# Substitutions in a minibinder against a HicB family protein

A phenylalanine on a β-strand offers its aromatic ring to this binding site, which also includes several glutamates. The target is a putative RNase H-like HicB family nuclease from Pseudomonadota, and the binder is a helical minibinder of 74 residues.

Target sequence: MRYPIAIELGDEEHCYGVVVPDLPGCFSSGDSIDDAITNAHEAVMLHLESYLDQGLAFPKPLPIDEHRKNPEFDGWVWAMVSVDLSQLDDNVERVNITVPKRVLRVIDEGAKRAGENRSSFLAKAGLDAARVALEAAIK

Starting binder: MRKRIKKIIRRIFSPGLTIILARRLEEANPKERRELVARIRRIFKQFGLGEALENVSVEEVYQLFREVAEEILQ

Folding the sequences together gives this model.
């Protein structure tokens, strides 16, 4: 999944500033555009890890075109940070599951087409399904 | 000491980001304010400046950002 980031360009006096509009309280800084994007990615990963720890659904990202309407970001530069769930925690837990062979075959084909291994594919699909269920319960 | 920290804020946070952070800190409840300041401390550490905020309270970090933002805005 991807989150838009707004980058305020730096100069000789100031570093680059980053806001992640869809993640309240998620921000970063950097010495260059590349550094700012790298630090923003780390900030997003830490922010989303906190959501996972609390069992909260990830905020749904809005398109950059919607965020650009906010005059607060006039003159800021836009980028996207991609989130891979396999990168969220160094402390992975090994689990065993039983899956019907026909279902597993379809899962593995889907993972291959998505360019993912079985575990990453299952984790993303499970998180998406859990997110939907949690949002329905909150309402 | 306050002057040094404000100089660091001006340097490592862009003007627009400083104004946004000052606003969010002002509007934050106590829990949200602690979380925002924790992220500010992390950014200071990323620049090798974590010692500058040692023994600086959450409320003092907020006041420093408010002051810098006011100075940026006039």
């Amino acid at each position: 999944m991807r989150y838009p980031i707004a980058i305020e360009l730096g100069d000789e006096e100031h570093c680059y500033g980053v806001v992640v509009p869809d993640l309240p309280g998620c921000f970063s800084s950097g010495d260059s555009i590349d550094d700012a994007i790298t630090n923003a990615h780390e900030a997003v990963m830490l922010h989303l890890e906190s959501y996972l720890d609390q069992g909260l659904a990830f905020p749904k990202p809005l398109p950059i075109d919607e965020h650009r309407k906010n005059p607060e970001f006039d003159g800021w530069v836009w980028a996207m940070v991609s989130v891979d769930l396999s990168q969220l925690d160094d402390n992975v837990e090994r689990v065993n599951i039983t899956v019907p062979k026909r279902v597993l075959r379809v899962i593995d084909e889907g993972a291959k087409r998505a360019g993912e291994n079985r575990s990453s594919f299952l984790a993303k699909a499970g998180l998406d399904a859990a997110r939907v269920a949690l949002e329905a319960a909150i309402k | 000491m306050r002057k040094r920290i404000k100089k660091i804020i001006r340097r490592i946070f862009s003007p627009g980001l400083t104004i946004i952070l000052a606003r969010r800190l002002e509007e934050a409840n106590p829990k949200e304010r602690r979380e925002l300041v924790a992220r500010i401390r992390r950014i200071f550490k990323q620049f090798g400046l974590g010692e500058a905020l040692e023994n600086v309270s959450v409320e003092e970090v907020y006041q420093l950002f408010r002051e810098v933002a006011e100075e940026i805005l006039q």

All structures and binding outcomes here are computed predictions, not measurements. Each mutant is made from, and compared with, the best design so far, called the reference. Target residues are always identified as such, and all others belong to the binder.

1. Is binding impaired by I43V/V61I? I43, in helix 3, rests against target F27 and S28, while V61, in helix 5, has no stable contact with the target. Prediction: not at all; it is enhanced, and this mutant becomes the reference. V43 keeps only target F27, I61 makes no lasting contact, and R39 loses a hydrogen bond to target H47. The smaller valine may fit better against the strand, or isoleucine may stabilise the binder's fold, but the two effects cannot be separated.

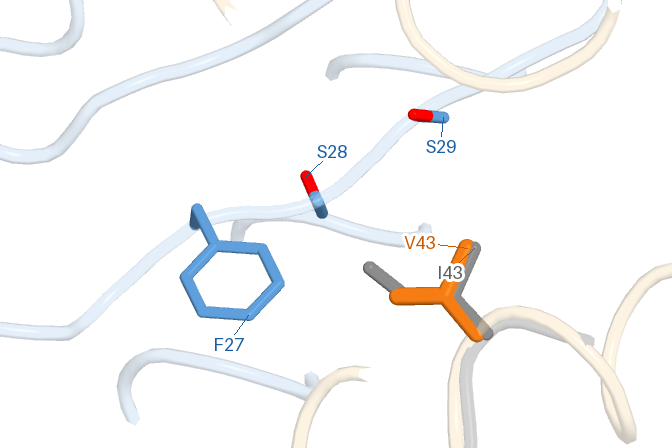
I43V beside target F27, S28 and S29, with the old side chain in gray, the new one in orange and target residues in blue. Dashes in these pictures mark polar contacts in a single prediction; the discussion ignores those that don't recur across predictions.

2. Is the interaction likely to be reinforced by P15L/L17W? In helix 2, P15 lies against target H14, while L17 touches target G17 and hydrogen-bonds through its backbone to target E8. Prediction: no, it is likely undermined severely. The mutant cannot be placed reliably on the target. Tryptophan may be too large for leucine's space, and losing proline may loosen the start of the helix.

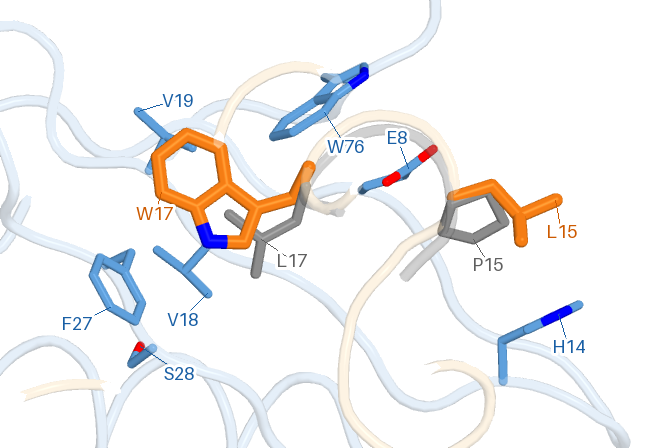
P15L/L17W laid onto the earlier design's pose, near target E8, H14, F27 and W76.

3. What effect does R39Y/Q46H have on binding? In helix 3, R39 lies against target G25 and F27 and hydrogen-bonds to that glycine's backbone. Q46 hydrogen-bonds to target E42. Prediction: very unfavourable; binding suffers greatly. No dependable bound structure emerges. Both substitutions replace a flexible polar side chain with a rigid ring, which may be unable to reach the same partners.

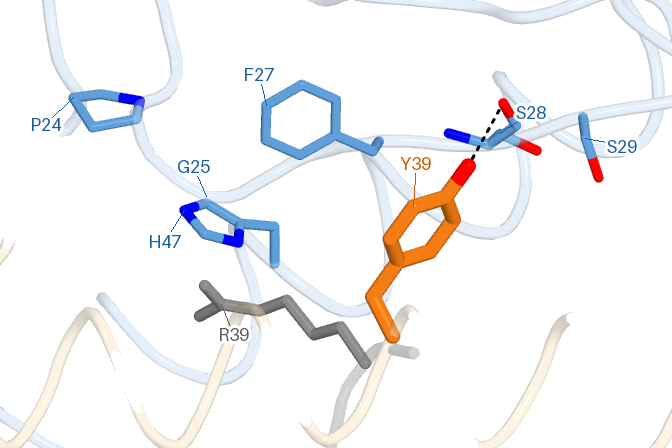
R39Y with target G25, F27 and H47.

4. Should R23I/V43I be considered a gain-of-binding mutant? R23, in helix 2, forms a salt bridge with target E72, and V43 touches target F27. Prediction: no, it loses binding by a wide margin. I23 has no stable partner. I43 again reaches target S28, and R39 touches and hydrogen-bonds to target H47 once more. Losing the charge pair is a plausible cause, although the return to isoleucine at position 43 may contribute.

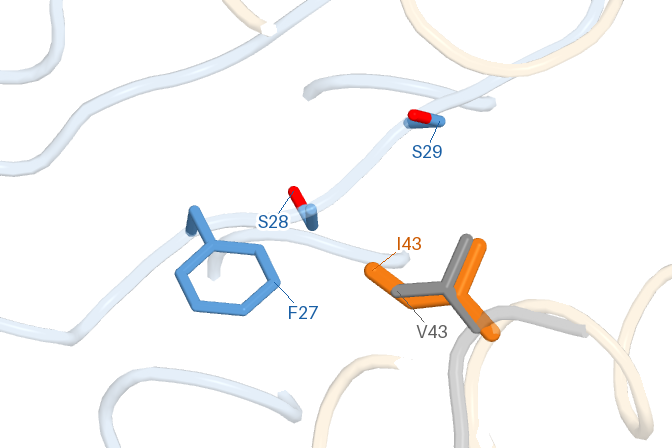
V43I with target F27, S28 and S29.

5. In which direction does I12L/L49E shift affinity? I12, in helix 1, makes a backbone hydrogen bond to target S29. L49, in helix 4, has no lasting target contact. Prediction: upward; affinity likely rises, and both substitutions join the reference. L12 keeps the backbone bond and E49 finds no partner, while L17 gains contact with target F27 and P15 leaves target H14. Leucine may let the end of helix 1 settle differently, or glutamate may suit the binder's surface, but neither is tested alone.

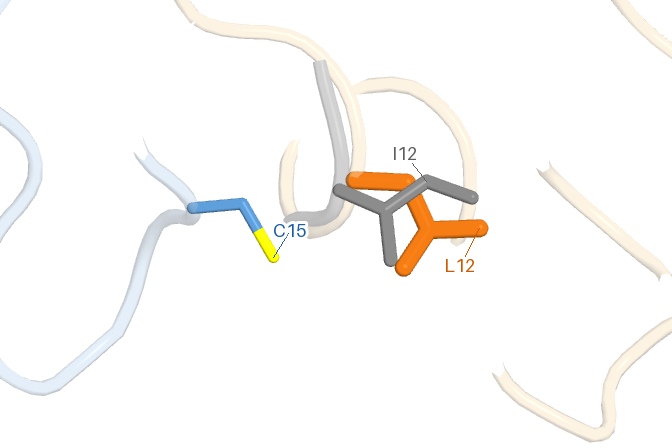
I12L next to target C15.

6. Is binding impaired by I20Y/F47N? I20, in helix 2, sits against target E72 and W76. F47, in helix 3, covers target C15, S29, G30 and D31. Prediction: yes, it is impaired. Y20 instead touches target V19 and hydrogen-bonds to the backbone of target G25, which R39 no longer does. N47 holds no stable contact, R11 loses its backbone bond to target C15, and I40 leaves target F27. Asparagine is probably too small and polar to replace the ring, and tyrosine may compete with R39.

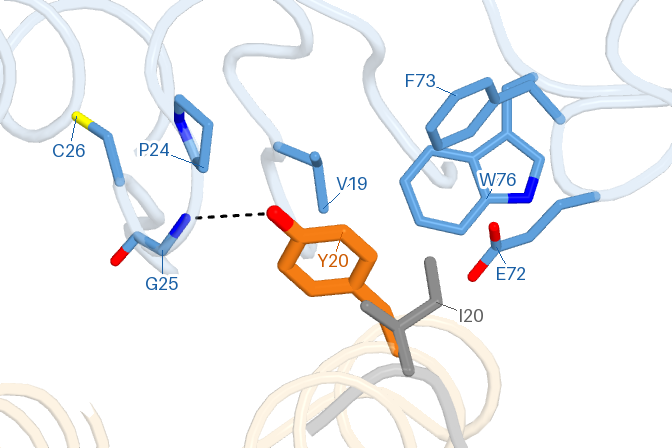
I20Y among target V19, G25, E72 and W76.

7. Is the interaction likely to be reinforced by S14Y/R23N? S14, in the loop before helix 2, touches and hydrogen-bonds to target E8, and R23 pairs with target E72. Prediction: no, it is likely much weakened. The binder's position becomes uncertain. Tyrosine may be too long to reproduce serine's hydrogen bond, and neutral asparagine cannot form a salt bridge, so two polar anchors may go at once.

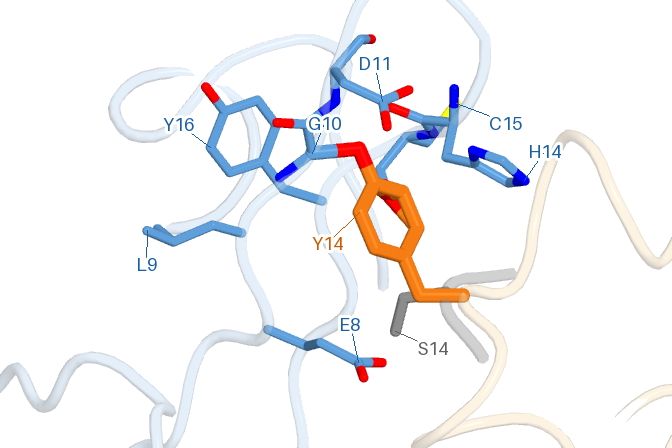
S14Y near target E8, H14 and C15.

8. How does F13M/Q46T affect binding? The loop residue F13 rests on target F27, and in this reference Q46 hydrogen-bonds to target N39. Prediction: very unfavourably; binding suffers badly. M13 only grazes target H14, F27 and S29, and T46 has no lasting contact. Flexible methionine may be a poor replacement for ring-to-ring packing, and threonine may be too short to bridge the gap. Either could account for the loss.

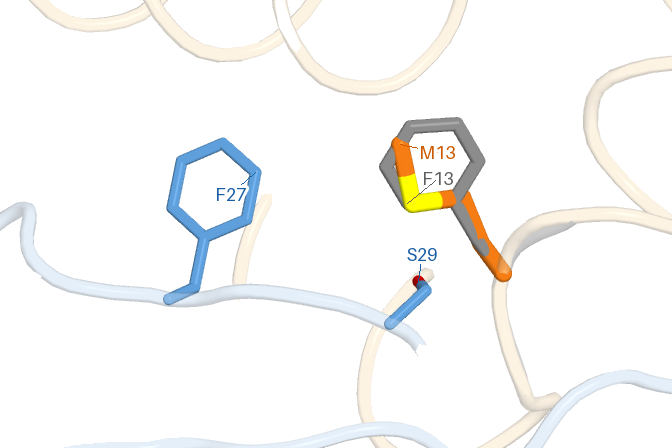
F13M with target F27 and S29.

9. Should R10Y be considered a gain-of-binding mutant? R10, in helix 1, only brushes target H14. Prediction: no, it loses binding. Yet Y10 hydrogen-bonds to target E13 and H14 and lies against that histidine, as P15 now does too. The added contacts do not explain the decline. One possibility is that arginine's positive charge helps at a distance, since this part of the target is acidic.

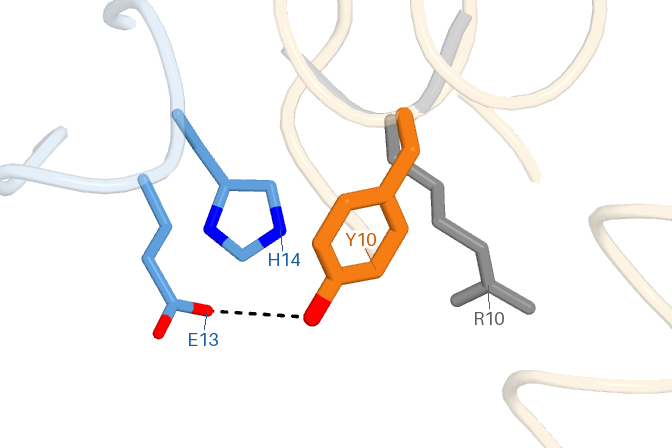
R10Y with target E13 and H14.

10. In which direction does F47V shift affinity? The F47 ring spans target C15, S29, G30 and D31. Prediction: downward; affinity likely drops steeply. V47 keeps no stable hold on the target, and renewed contacts from P15 to target H14 and from R39 to target H47 do not compensate. This single substitution isolates position 47. Target G30 has no side chain, so it probably leaves a flat patch that a ring can cover and valine cannot reach.

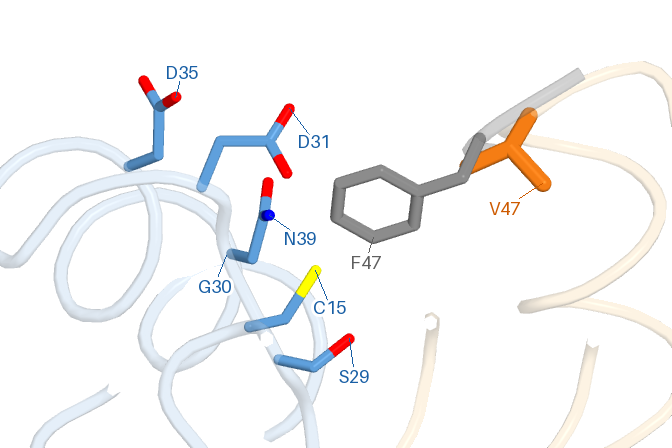
F47V with target C15, S29, G30 and D31.

11. Is binding impaired by L12E? L12 hydrogen-bonds to target S29 through its backbone. Prediction: yes, it is severely impaired. E12 retains that bond but places a negative charge close to target D31. Repulsion between the carboxylates is the likely cost, perhaps along with the loss of a hydrophobic side chain. Side-chain choice can therefore matter even where the contact runs through the backbone.

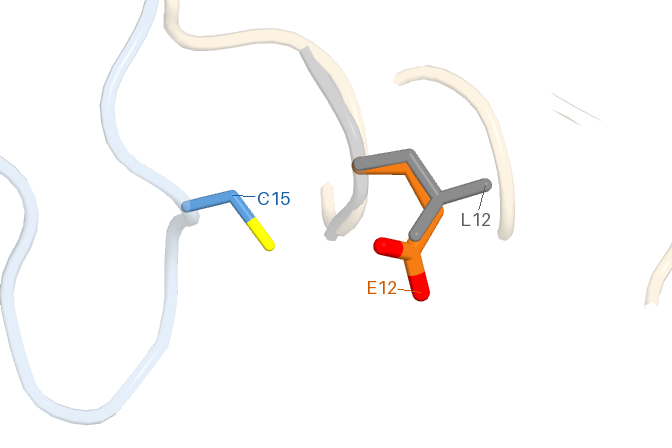
L12E next to target C15.

12. Is the interaction likely to be reinforced by R24L? R24, in helix 2, makes only glancing contact with target V19, P24, G25 and C26. Prediction: yes, it is likely reinforced, and R24L enters the reference. L24 merely grazes target G25, so new contacts do not explain the gain. Those target neighbours offer arginine no countercharge, and leucine, which also favours helices, may be easier to accommodate there.

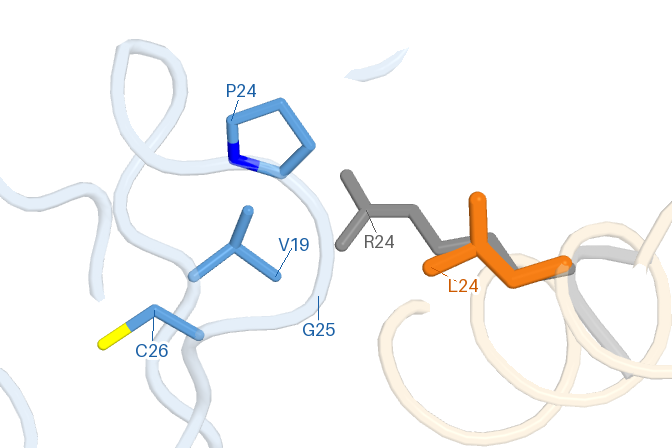
R24L near target V19, P24, G25 and C26.

13. What effect does G50E have on binding? G50, in helix 4, has no persistent contact with the target. Prediction: neutral; binding is essentially unaltered, and the reference keeps glycine. E50 also has no target partner, so its added size and charge probably lie too far from the interface to matter.

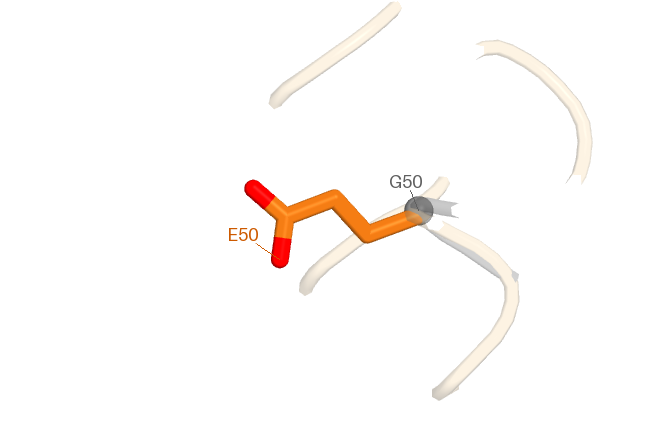
G50E, with no target residue close enough to be drawn.

14. Should L21F/R23S be considered a gain-of-binding mutant? In helix 2, L21 presses against target F27 and R23 pairs with target E72. Prediction: no, it loses binding heavily. There is no trustworthy bound arrangement to inspect. Phenylalanine may crowd the cluster around target F27, and serine cannot keep the salt bridge. Each replacement of R23 accompanies a large predicted loss, though always alongside another substitution.

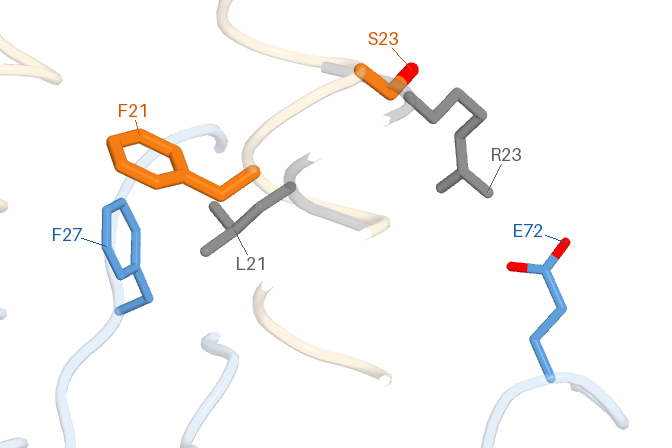
L21F/R23S with target F27 and E72.

15. In which direction does L12K/F47V shift affinity? L12 makes its backbone bond to target S29, and F47 lies over target C15, S29 and G30. Prediction: downward; affinity likely falls sharply. K12 keeps the bond and adds a salt bridge to target D31, while V47 scarcely reaches target S29. F47V alone gives a large predicted loss in mutant 10, so it probably dominates here. The new charge pair does not rescue it, and the value of lysine alone remains unknown.

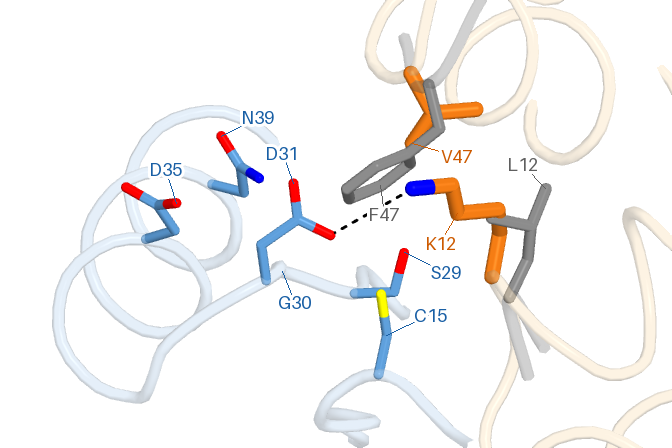
L12K/F47V with target C15, S29, G30 and D31.

16. Is binding impaired by L17W/F47Y? L17 touches target G17 and F27 and makes a backbone bond to target E8. F47 covers target C15, S29 and G30. Prediction: yes, it is greatly impaired. The mutant finds no convincing position on the target. Mutant 2 shares both L17W and this result, which suggests that tryptophan is too bulky here. The effect of tyrosine's extra hydroxyl cannot be judged separately.

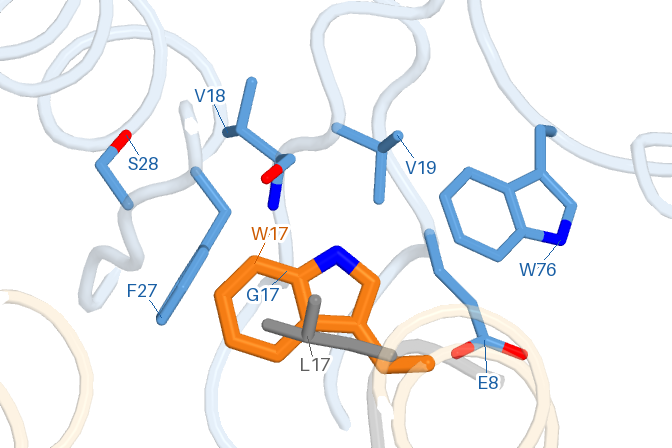
L17W among target E8, G17, F27 and W76.

17. Is the interaction likely to be reinforced by F13E/G16Y? F13 sits against target F27, and the backbone of G16, in helix 2, hydrogen-bonds to target E8. Prediction: no, it is likely undermined badly. The modelled complex is too uncertain to yield contacts. Glutamate would bring charge into a hydrophobic cluster, and tyrosine may block the close approach that glycine allows.

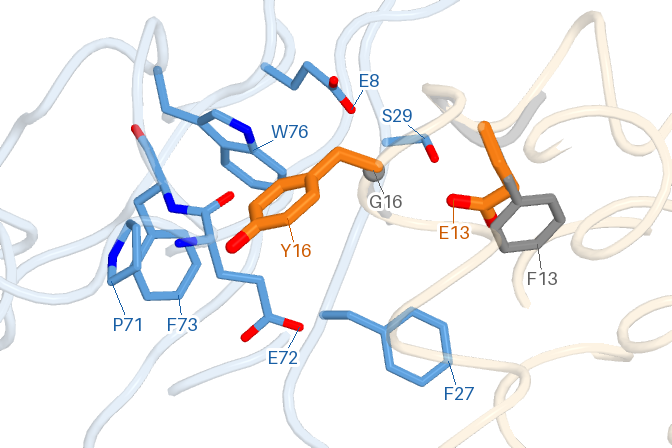
F13E/G16Y laid onto the earlier design's pose, near target E8, F27 and W76.

18. How does R10Q/G16Y affect binding? R10 lightly touches target H14, and G16 makes its backbone bond to target E8. Prediction: very unfavourably; binding suffers greatly. Again the binder cannot be placed reliably. G16Y, shared with mutant 17, is the likelier cause, but mutant 9 suggests that removing R10 may carry its own cost.

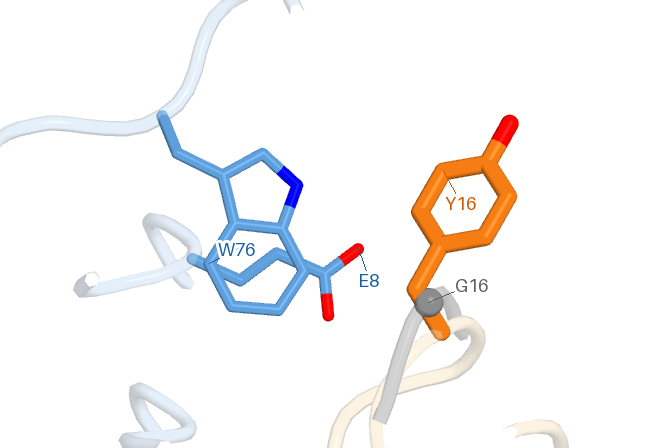
G16Y with target E8 and W76.

The best design overall is mutant 12, which carries I12L/R24L/I43V/L49E/V61I relative to the start. It is predicted to bind far better than the starting binder, and its interface is modelled with confidence.

Final binder: MRKRIKKIIRRLFSPGLTIILARLLEEANPKERRELVARIRRVFKQFGEGEALENVSVEEIYQLFREVAEEILQ

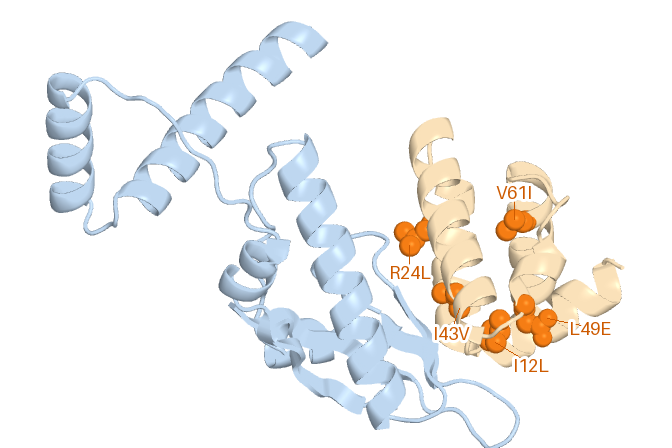
The whole final complex, with the target in pale blue, the binder in pale orange and side chains that differ from the start as orange spheres.

Against this target, the predictions favour a hydrophobic cluster around target F27, built from F13, L17, L21, I40 and V43 and joined by R39, which also hydrogen-bonds to the backbone of target G25. They favour phenylalanine at position 47 over target C15, S29 and G30, a preference supported by a single substitution. I20, L36 and R42 extend the packing to target W76, G25 and L46, respectively. Leucine is preferred to arginine at position 24.

The favoured polar anchors are backbone bonds from R11 and L12 to target C15 and S29, hydrogen bonds from S14, G16 and L17 to target E8, and a salt bridge from R23 to target E72. Positions 14 and 16 appear to need small residues, and position 23 a long, positive one.

The predictions argue most directly against glutamate at position 12, valine at 47 and tyrosine at 10. Paired substitutions also warn against large rings at 14, 16, 17, 21 and 39, and against giving up F13, R23 or Q46. An extra hydrogen bond or salt bridge does not by itself ensure better predicted binding.